# Side-chain substitutions in a nanobody against a Nocardia protein

The target was a LysR substrate-binding domain-containing protein from Nocardia.

Target sequence: MRHQPTALGWVETEVSDAPMWDRAQVRRLARHLGYVVVWPEPSVIPLVDQVRAADVDVVITPSPGHLSPLVLNAVLYVAEIETCSPRLSFARWTALREGVFA

Starting nanobody, numbered sequentially rather than by an antibody scheme: QVQLQESGGGLVQAGGSLRLSCAVSGSTVSNFWIGWYRQAPGKQREFVASIVGESYTQYRDSVKGRFTISRDNAKNTVYLQMNSLKPEDTAVYYCNAILIRTADTRKGGNYWGQGTQVTVSS

Predicted complex (target, then binder):
């Protein structure tokens, strides 16, 4: 059985000056990359836990400023990350195989 | 064979300044999301500052206005300028680099330096 590739759309409201525009940019990139977007419910639950619960393939966010660097590190163990503007991409890593210490 | 080498730590009086350097070898510094982290004895490692892309910088609230992260692509180095230092800033400072994926790169990369000690005396 095949499932649709899914993306968690992530717009940090305390960072965004234009949340509806930011969500539109996330949808646009998701469509371009072939993902169905799911949106988190309003919550204080950490992003990494939301990513695990939604079982998504990728997190898509408007810009790097929407992510804490520690959150970025945690998410890349379980999903990929794409940013809209600037357009950046981060591969999920297998830290044990990369020889990197935590 | 990406490697990160921190330098510039030392002992400084409160109110003083230091500039930390993170020299990148084995790749071009602009290929990474670069961050500075610090860890004091008995505490968890904490985020200090990061730089990615052309001008995206982020800072821990307690260092905003005192610390400045910058990148010099010609020297393949990221700097952390630390001004108005306080005893609370005493820690080992670590450089971290997270590889940006490109068309030519399939895998991620997460690299850490060995750290440089910063000690701020009262």
């Amino acid at each position: 059985m095949r499932h649709q590739p899914t993306a968690l759309g992530w717009v940090e409201t305390e960072v965004s000056d234009a949340p509806m525009w930011d969500r539109a940019q996330v949808r646009r990139l998701a469509r371009h990359l072939g993902y169905v977007v799911v949106w988190p419910e309003p919550s204080v639950i950490p992003l990494v836990d939301q990513v695990r619960a939604a079982d998504v393939d990728v997190v898509i966010t408007p810009s790097p400023g929407h992510l804490s660097p520690l959150v970025l590190n945690a998410v890349l163990y379980v999903a990929e990350i794409e940013t809209c503007s600037p357009r950046l991409s981060f591969a999920r890593w297998t830290a044990l195989r990369e020889g990197v210490f935590a | 064979q990406v490697q990160l080498q921190e330098s510039g730590g030392g002992l400084v009086q409160a109110g003083g300044s230091l500039r930390l350097s993170c020299a990148v070898s084995g790749s071009t510094v602009s290929n990474f999301w670069i961050g500075w982290y610090r860890q004091a004895p008995g505490k968890q490692r904490e985020f200090v500052a990061s730089i990615v892309g052309e001008s995206y910088t982020q800072y821990r609230d307690s260092v905003k206005g005192r610390f400045t992260i910058s990148r010099d692509n010609a020297k393949n180095t990221v700097y952390l300028q630390m001004n108005s230092l306080k005893p609370e800033d005493t820690a080992v400072y670590y450089c971290n680099a997270i590889l940006i994926r490109t068309a030519d790169t399939r895998k991620g990369g997460n690299y850490w330096g060995q750290g440089t000690q910063v000690t701020v005396s009262s």

Every structure and binding outcome here was predicted by a computer model, and none was measured in an experiment.

## Round 1: Gln58Asp and Arg101Val

In the starting nanobody, Gln58 of CDR2 hydrogen-bonded to the target's Pro64 backbone. Arg101 of CDR3 formed salt bridges with target Glu80 and Glu82, hydrogen-bonded to Ser89 and lay against Phe90 and Ala91.

Replacing both was predicted to be strongly deleterious, so the starting design remained the template, the best design so far. No reliable complex emerged, perhaps because valine cannot pair with the glutamates and aspartate cannot donate glutamine's hydrogen bond.

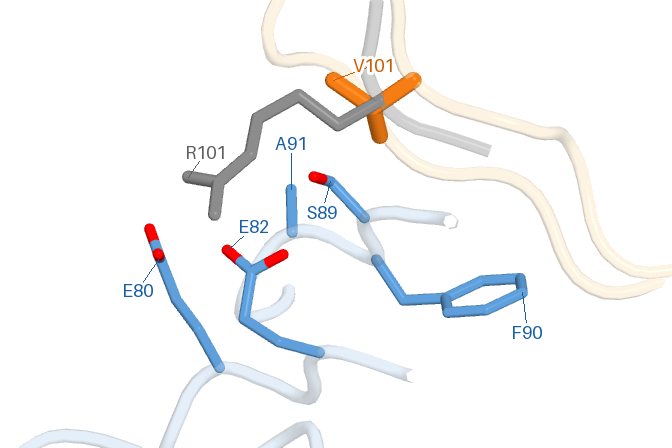
Arg101Val, with the old side chain in gray, the new one in orange, and target Glu80, Glu82, Ser89, Phe90 and Ala91 in blue. Each close-up shows one of several predicted models, with close polar atoms joined by dashes; the text goes by what most predictions agree on, which may be fewer bonds.

## Round 2: Ser50Phe, Arg101Glu and Asn110Thr

Ser50 in CDR2 grazed target Pro69, while in CDR3 Arg101 paired with the target's glutamates and Asn110 rested on its Trp93.

The prediction was strongly deleterious, and the nanobody could not be placed with confidence. Charge repulsion at position 101 was a plausible cause, although the other substitutions may have contributed.

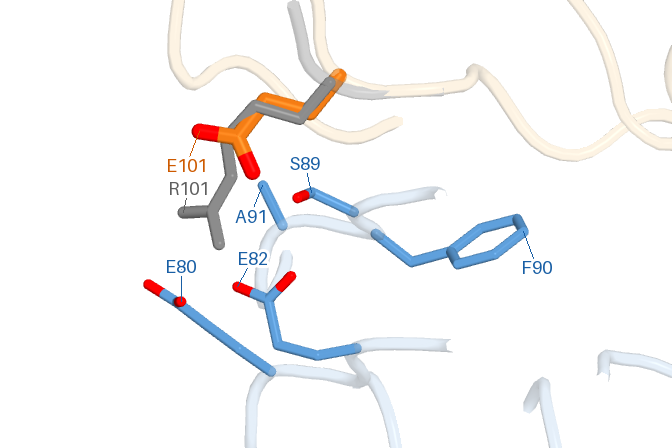
Arg101Glu beside target Glu80, Glu82 and Ser89.

## Round 3: Leu99Tyr and Arg101Gln

Leu99 in CDR3, which only brushed target Phe90, changed together with the salt-bridging Arg101.

This pair was predicted to be deleterious. Tyr99 stayed marginal, and Gln101 kept the hydrogen bonds to target Ser89 and the nearby packing. However, the salt bridges disappeared, as did the bond from binder Gln58 to target Pro64. An uncharged polar side chain apparently did only part of arginine's job.

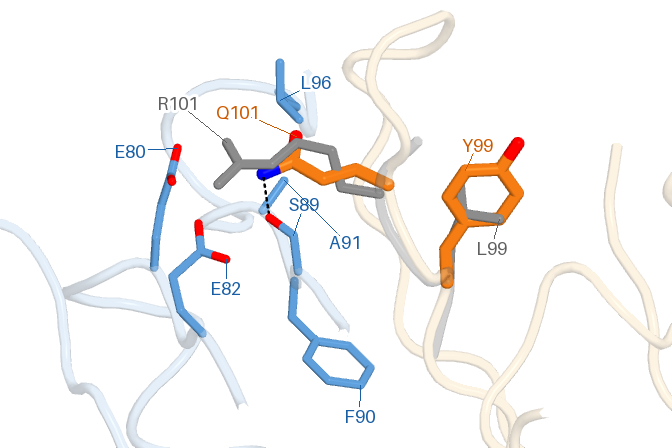
Arg101Gln and Leu99Tyr with target Glu80, Glu82, Ser89 and Phe90.

## Round 4: Gly109Tyr

Gly109 in CDR3 made only glancing contact with target Trp93.

Tyrosine was predicted to be neutral and was not kept. It lay against target Arg97, and binder Gly108 gained a backbone hydrogen bond with target Arg92, but these additions brought no clear advantage.

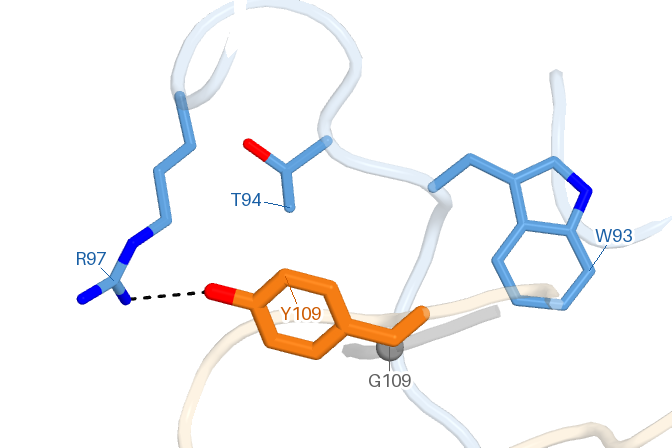
Gly109Tyr near target Trp93, Thr94 and Arg97.

## Round 5: Tyr56Ser and Arg101Glu

Tyr56 in CDR2 lay across target Ser63, Pro64 and Pro86, and Arg101 faced the target's acidic pair.

The predicted effect was strongly deleterious. The nanobody shifted, Ser56 found no stable contact, and Glu101 sat near target Glu80 while keeping its backbone bond to Ser89. Both repulsion and lost aromatic packing probably mattered.

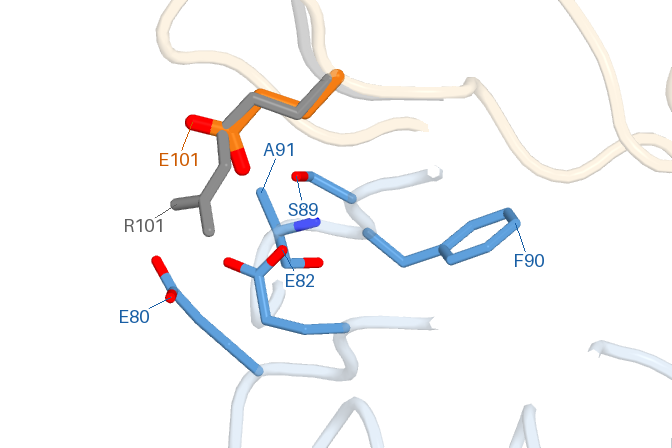
Arg101Glu with target Glu80, Glu82, Ser89 and Ala91.

## Round 6: Trp33Met and Arg106Pro

Trp33 in CDR1 contacted target Pro64, Leu72 and Phe90, whereas Arg106 in CDR3 just reached target Ala91.

Together the substitutions were predicted to be beneficial, and both entered the template. Met33 settled against target Pro69 and Phe90, Pro106 remained peripheral, and binder Gln58 lost its hydrogen bond to target Pro64. Flexible methionine may have fitted this hydrophobic patch better, or proline may have steadied the loop.

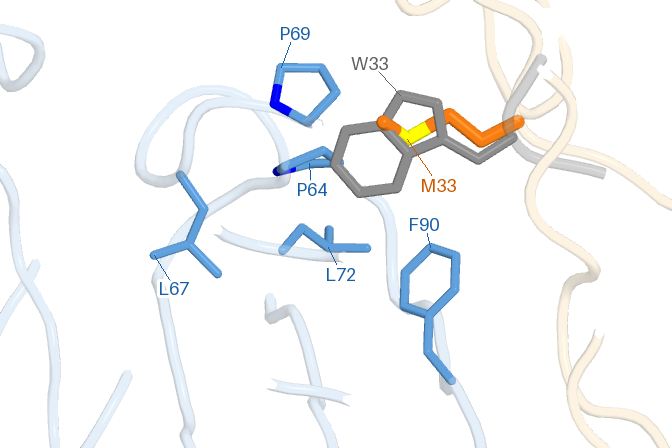
Trp33Met among target Pro64, Pro69, Leu72 and Phe90.

## Round 7: Pro106Arg and Asn110Gly

Pro106, at the edge of target Ala91, reverted to arginine, and Asn110 lost the side chain that rested on target Trp93.

The prediction was neutral, leaving the template unchanged. Gly110 skimmed target Trp93 and Glu98, and framework Trp112 gained contact with target Val100. This hinted that Met33 mattered more than Pro106, though the two changes here could have offset each other.

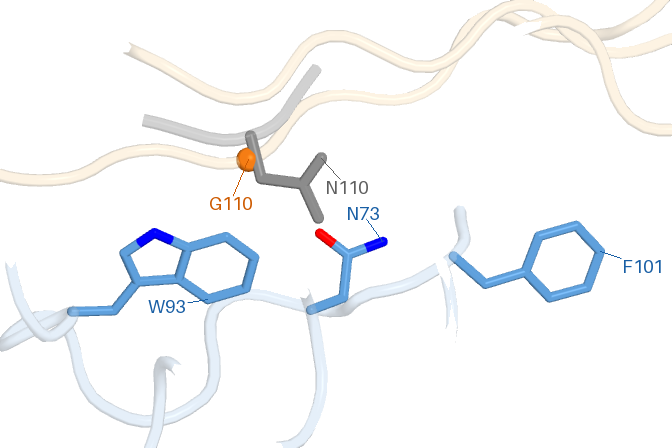
Asn110Gly near target Asn73, Trp93 and Phe101.

## Round 8: Gly109Tyr

In the template carrying Met33 and Pro106, Gly109 still only brushed target Trp93.

This time tyrosine was predicted to be beneficial and was carried forward. It touched target Trp93 and Thr94 only lightly, but the backbone of binder Gly108 gained a hydrogen bond to Thr94. The benefit may therefore have come from loop shape, and the contrast with round 4 suggested that it depended on the surrounding sequence.

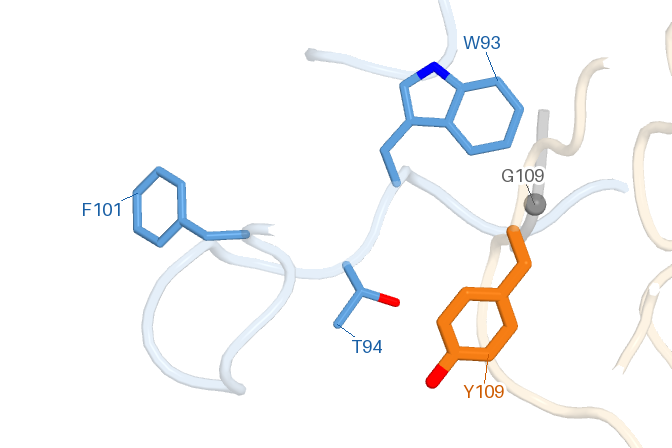
Gly109Tyr beside target Trp93, Thr94 and Phe101.

## Round 9: Ile100Thr, Arg101Tyr and Tyr109Arg

Within CDR3, Ile100 leaned on target Leu88, Arg101 held the salt bridges, and Tyr109 grazed target Trp93 and Thr94.

The combination was predicted to be strongly deleterious and gave no dependable binding geometry. A likely explanation was the simultaneous loss of a hydrophobic side chain and the neighboring positive charge.

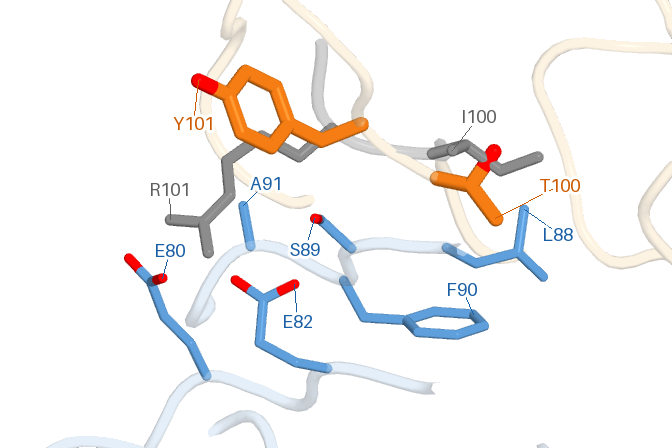
Arg101Tyr and Ile100Thr with target Glu80, Glu82, Leu88 and Phe90.

## Round 10: Ser50Val, Tyr56Asp and Tyr109Ile

Tyr56 hydrogen-bonded to target Ser63 and the Gly65 backbone and covered Pro64 and Pro86. Binder Ser50 had no consistent partner, and Tyr109 made only light contacts.

A strongly deleterious effect was predicted. Val50 reached target Pro69 and Ile109 skimmed target Trp93, but Asp56 retained only the contact with target Pro86. Aspartate may have been too short for this surface, though the other substitutions could also have been costly.

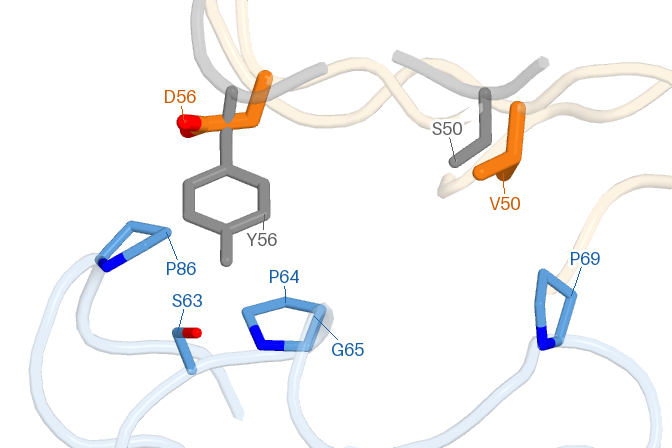
Tyr56Asp and Ser50Val with target Ser63, Pro64, Gly65, Pro69 and Pro86.

## Round 11: Leu99Gly, Pro106Gly and Tyr109Phe

These CDR3 residues all touched the target lightly: Leu99 at Phe90, Pro106 at Ala91, and Tyr109 at Trp93 and Thr94.

Changing them was predicted to be strongly deleterious. Phe109 packed against target Trp93 and Val100, but binder Ile98 lost target Trp93, Ile100 traded target Leu88 for Phe90, and Arg101 lost target Phe90. The glycines probably loosened the loop that presented these side chains.

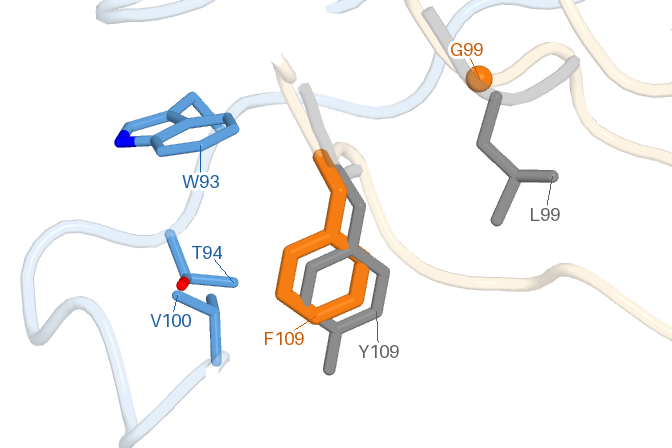
Tyr109Phe and Leu99Gly with target Trp93, Thr94 and Val100.

## Round 12: Tyr56Asp, Ile98Arg and Gly108Tyr

Tyr56 covered the patch around target Pro64. In CDR3, Ile98 sat against target Phe90 and Trp93, and the Gly108 backbone bonded to target Thr94.

This set was also predicted to be strongly deleterious, with no trustworthy complex to inspect. Possible causes included a charge forced against aromatic rings, lost packing at position 56, and a backbone shape that required glycine.

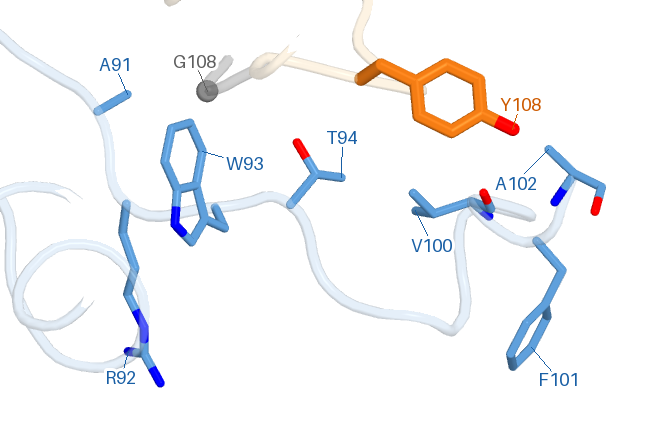
Gly108Tyr, with the variant laid onto the template's pose, near target Arg92, Trp93 and Thr94.

## Round 13: Tyr56Glu, Leu99Val and Thr105Asn

Tyr56 bonded to target Ser63 and Gly65 and rested on Pro64 and Pro86. In CDR3, Leu99 brushed target Phe90, and Thr105 had no lasting contact.

The three were predicted to be beneficial and joined the template. Glu56 lost tyrosine's hydrogen bonds but, unlike aspartate in round 10, contacted both prolines. Val99 stayed marginal and Asn105 unengaged. Elsewhere, binder Met33, Phe47 and Val52 gained packing against target Pro69, Leu70 and Pro64, respectively. Closer overall seating may explain the gain, which could not be assigned to any one substitution.

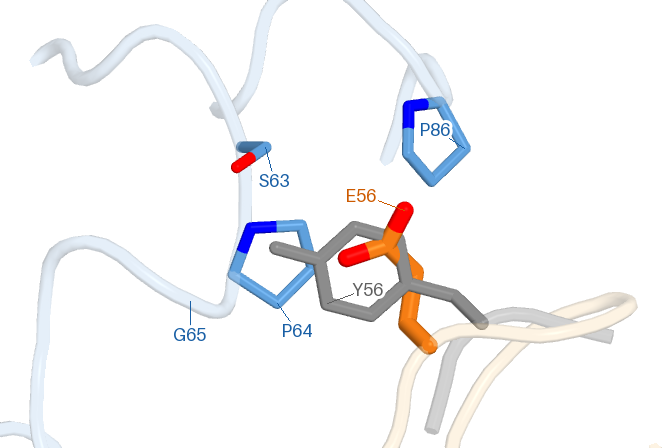
Tyr56Glu beside target Ser63, Pro64, Gly65 and Pro86.

## Round 14: Arg101Tyr

Arg101 still bridged target Glu80 and Glu82 and hydrogen-bonded to Ser89.

On its own, this substitution was predicted to be strongly deleterious, leaving no credible placement of the nanobody. It gave the clearest evidence for arginine here, presumably because a rigid, uncharged ring cannot replace a flexible chain with a positive tip.

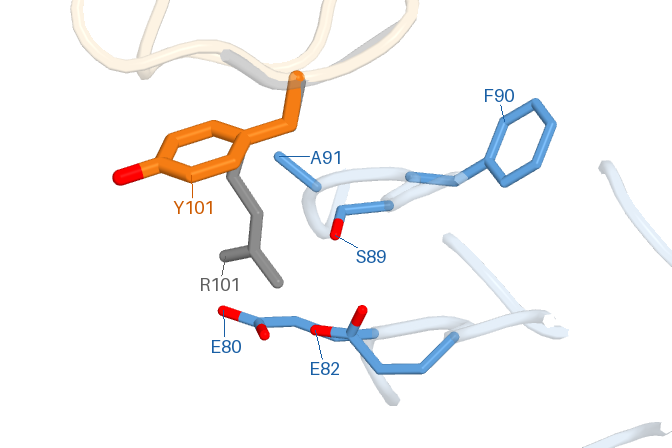
Arg101Tyr with target Glu80, Glu82 and Ser89.

## Round 15: Ile100Ser and Arg101Ile

Ile100 lay against target Leu88 and Phe90, next to the salt bridges of Arg101.

The prediction was again strongly deleterious, and the binding geometry was uncertain. Serine offers little hydrophobic surface and isoleucine no charge, so both interactions probably suffered.

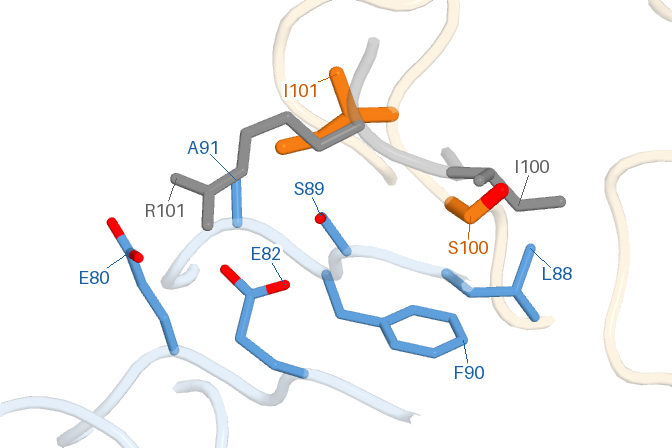
Arg101Ile and Ile100Ser with target Glu80, Glu82, Leu88 and Phe90.

## Round 16: Asn110Ser

Asn110 rested against target Trp93.

Serine was predicted to be neutral, and the template kept asparagine. Ser110 made the same contact, suggesting that the amide group was dispensable.

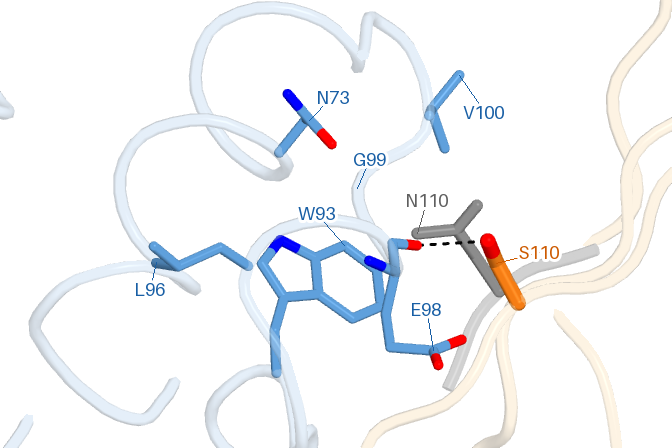
Asn110Ser near target Asn73, Trp93 and Leu96.

## Round 17: Val99Pro, Arg101Pro and Tyr109Val

Val99 grazed target Phe90, Arg101 made its salt bridges and backbone bond with target Ser89, and Tyr109 now lay against target Thr94 and Leu96.

These substitutions were predicted to be strongly deleterious, and no convincing complex formed. Proline lacks both a charge and a backbone NH, so it probably disrupted the pairing at position 101 and may have distorted the loop.

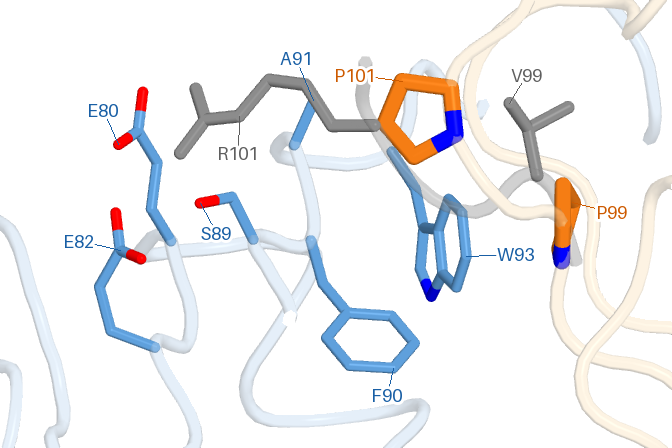
Arg101Pro and Val99Pro with target Glu80, Glu82, Ser89 and Phe90.

## The resulting design

The best design came from round 13 and carried Trp33Met, Tyr56Glu, Leu99Val, Thr105Asn, Arg106Pro and Gly109Tyr. It was predicted to be far better than the starting nanobody, and its interface was modelled with confidence.

Final sequence: QVQLQESGGGLVQAGGSLRLSCAVSGSTVSNFMIGWYRQAPGKQREFVASIVGESETQYRDSVKGRFTISRDNAKNTVYLQMNSLKPEDTAVYYCNAIVIRTADNPKGYNYWGQGTQVTVSS

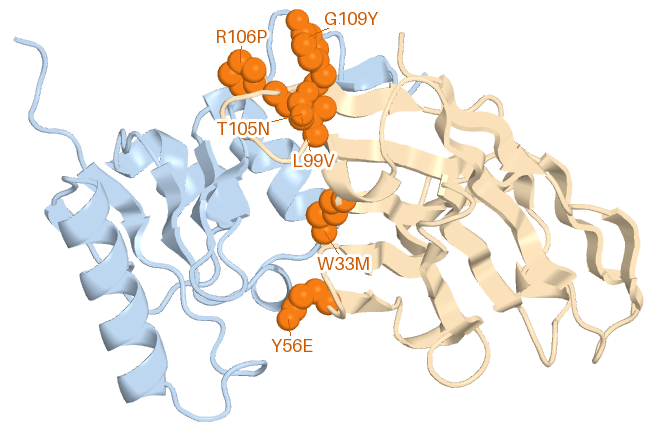
The final complex, with the target in pale blue, the binder in pale orange, and side chains that differ from the start as orange spheres.

## What this target wants from a binder

Above all, the predictions favored arginine at binder position 101, pairing with target Glu80 and Glu82 while its backbone bonded to Ser89. Every variant lacking it fared worse. Beside it, they favored hydrophobic Ile98 and Ile100 against target Leu88, Phe90 and Trp93.

The target's Pro64, Pro69 and Leu70 were best matched by nonpolar or aromatic side chains: Met33, Val52 and framework Tyr37 and Phe47. Binder Gln58 added hydrogen bonds to the target's Pro64 and Leu67 backbone, and position 56 appeared to need enough length to reach both target Pro64 and Pro86. Near target Thr94, the preferred arrangement was Gly108 followed by Tyr109, while position 110 accepted asparagine or serine.

The predictions argued against replacing Arg101. More tentatively, because these changes were only tried in combination, they also disfavored polar or charged residues at 98 and 100, short side chains at 56, and glycine or proline at 99.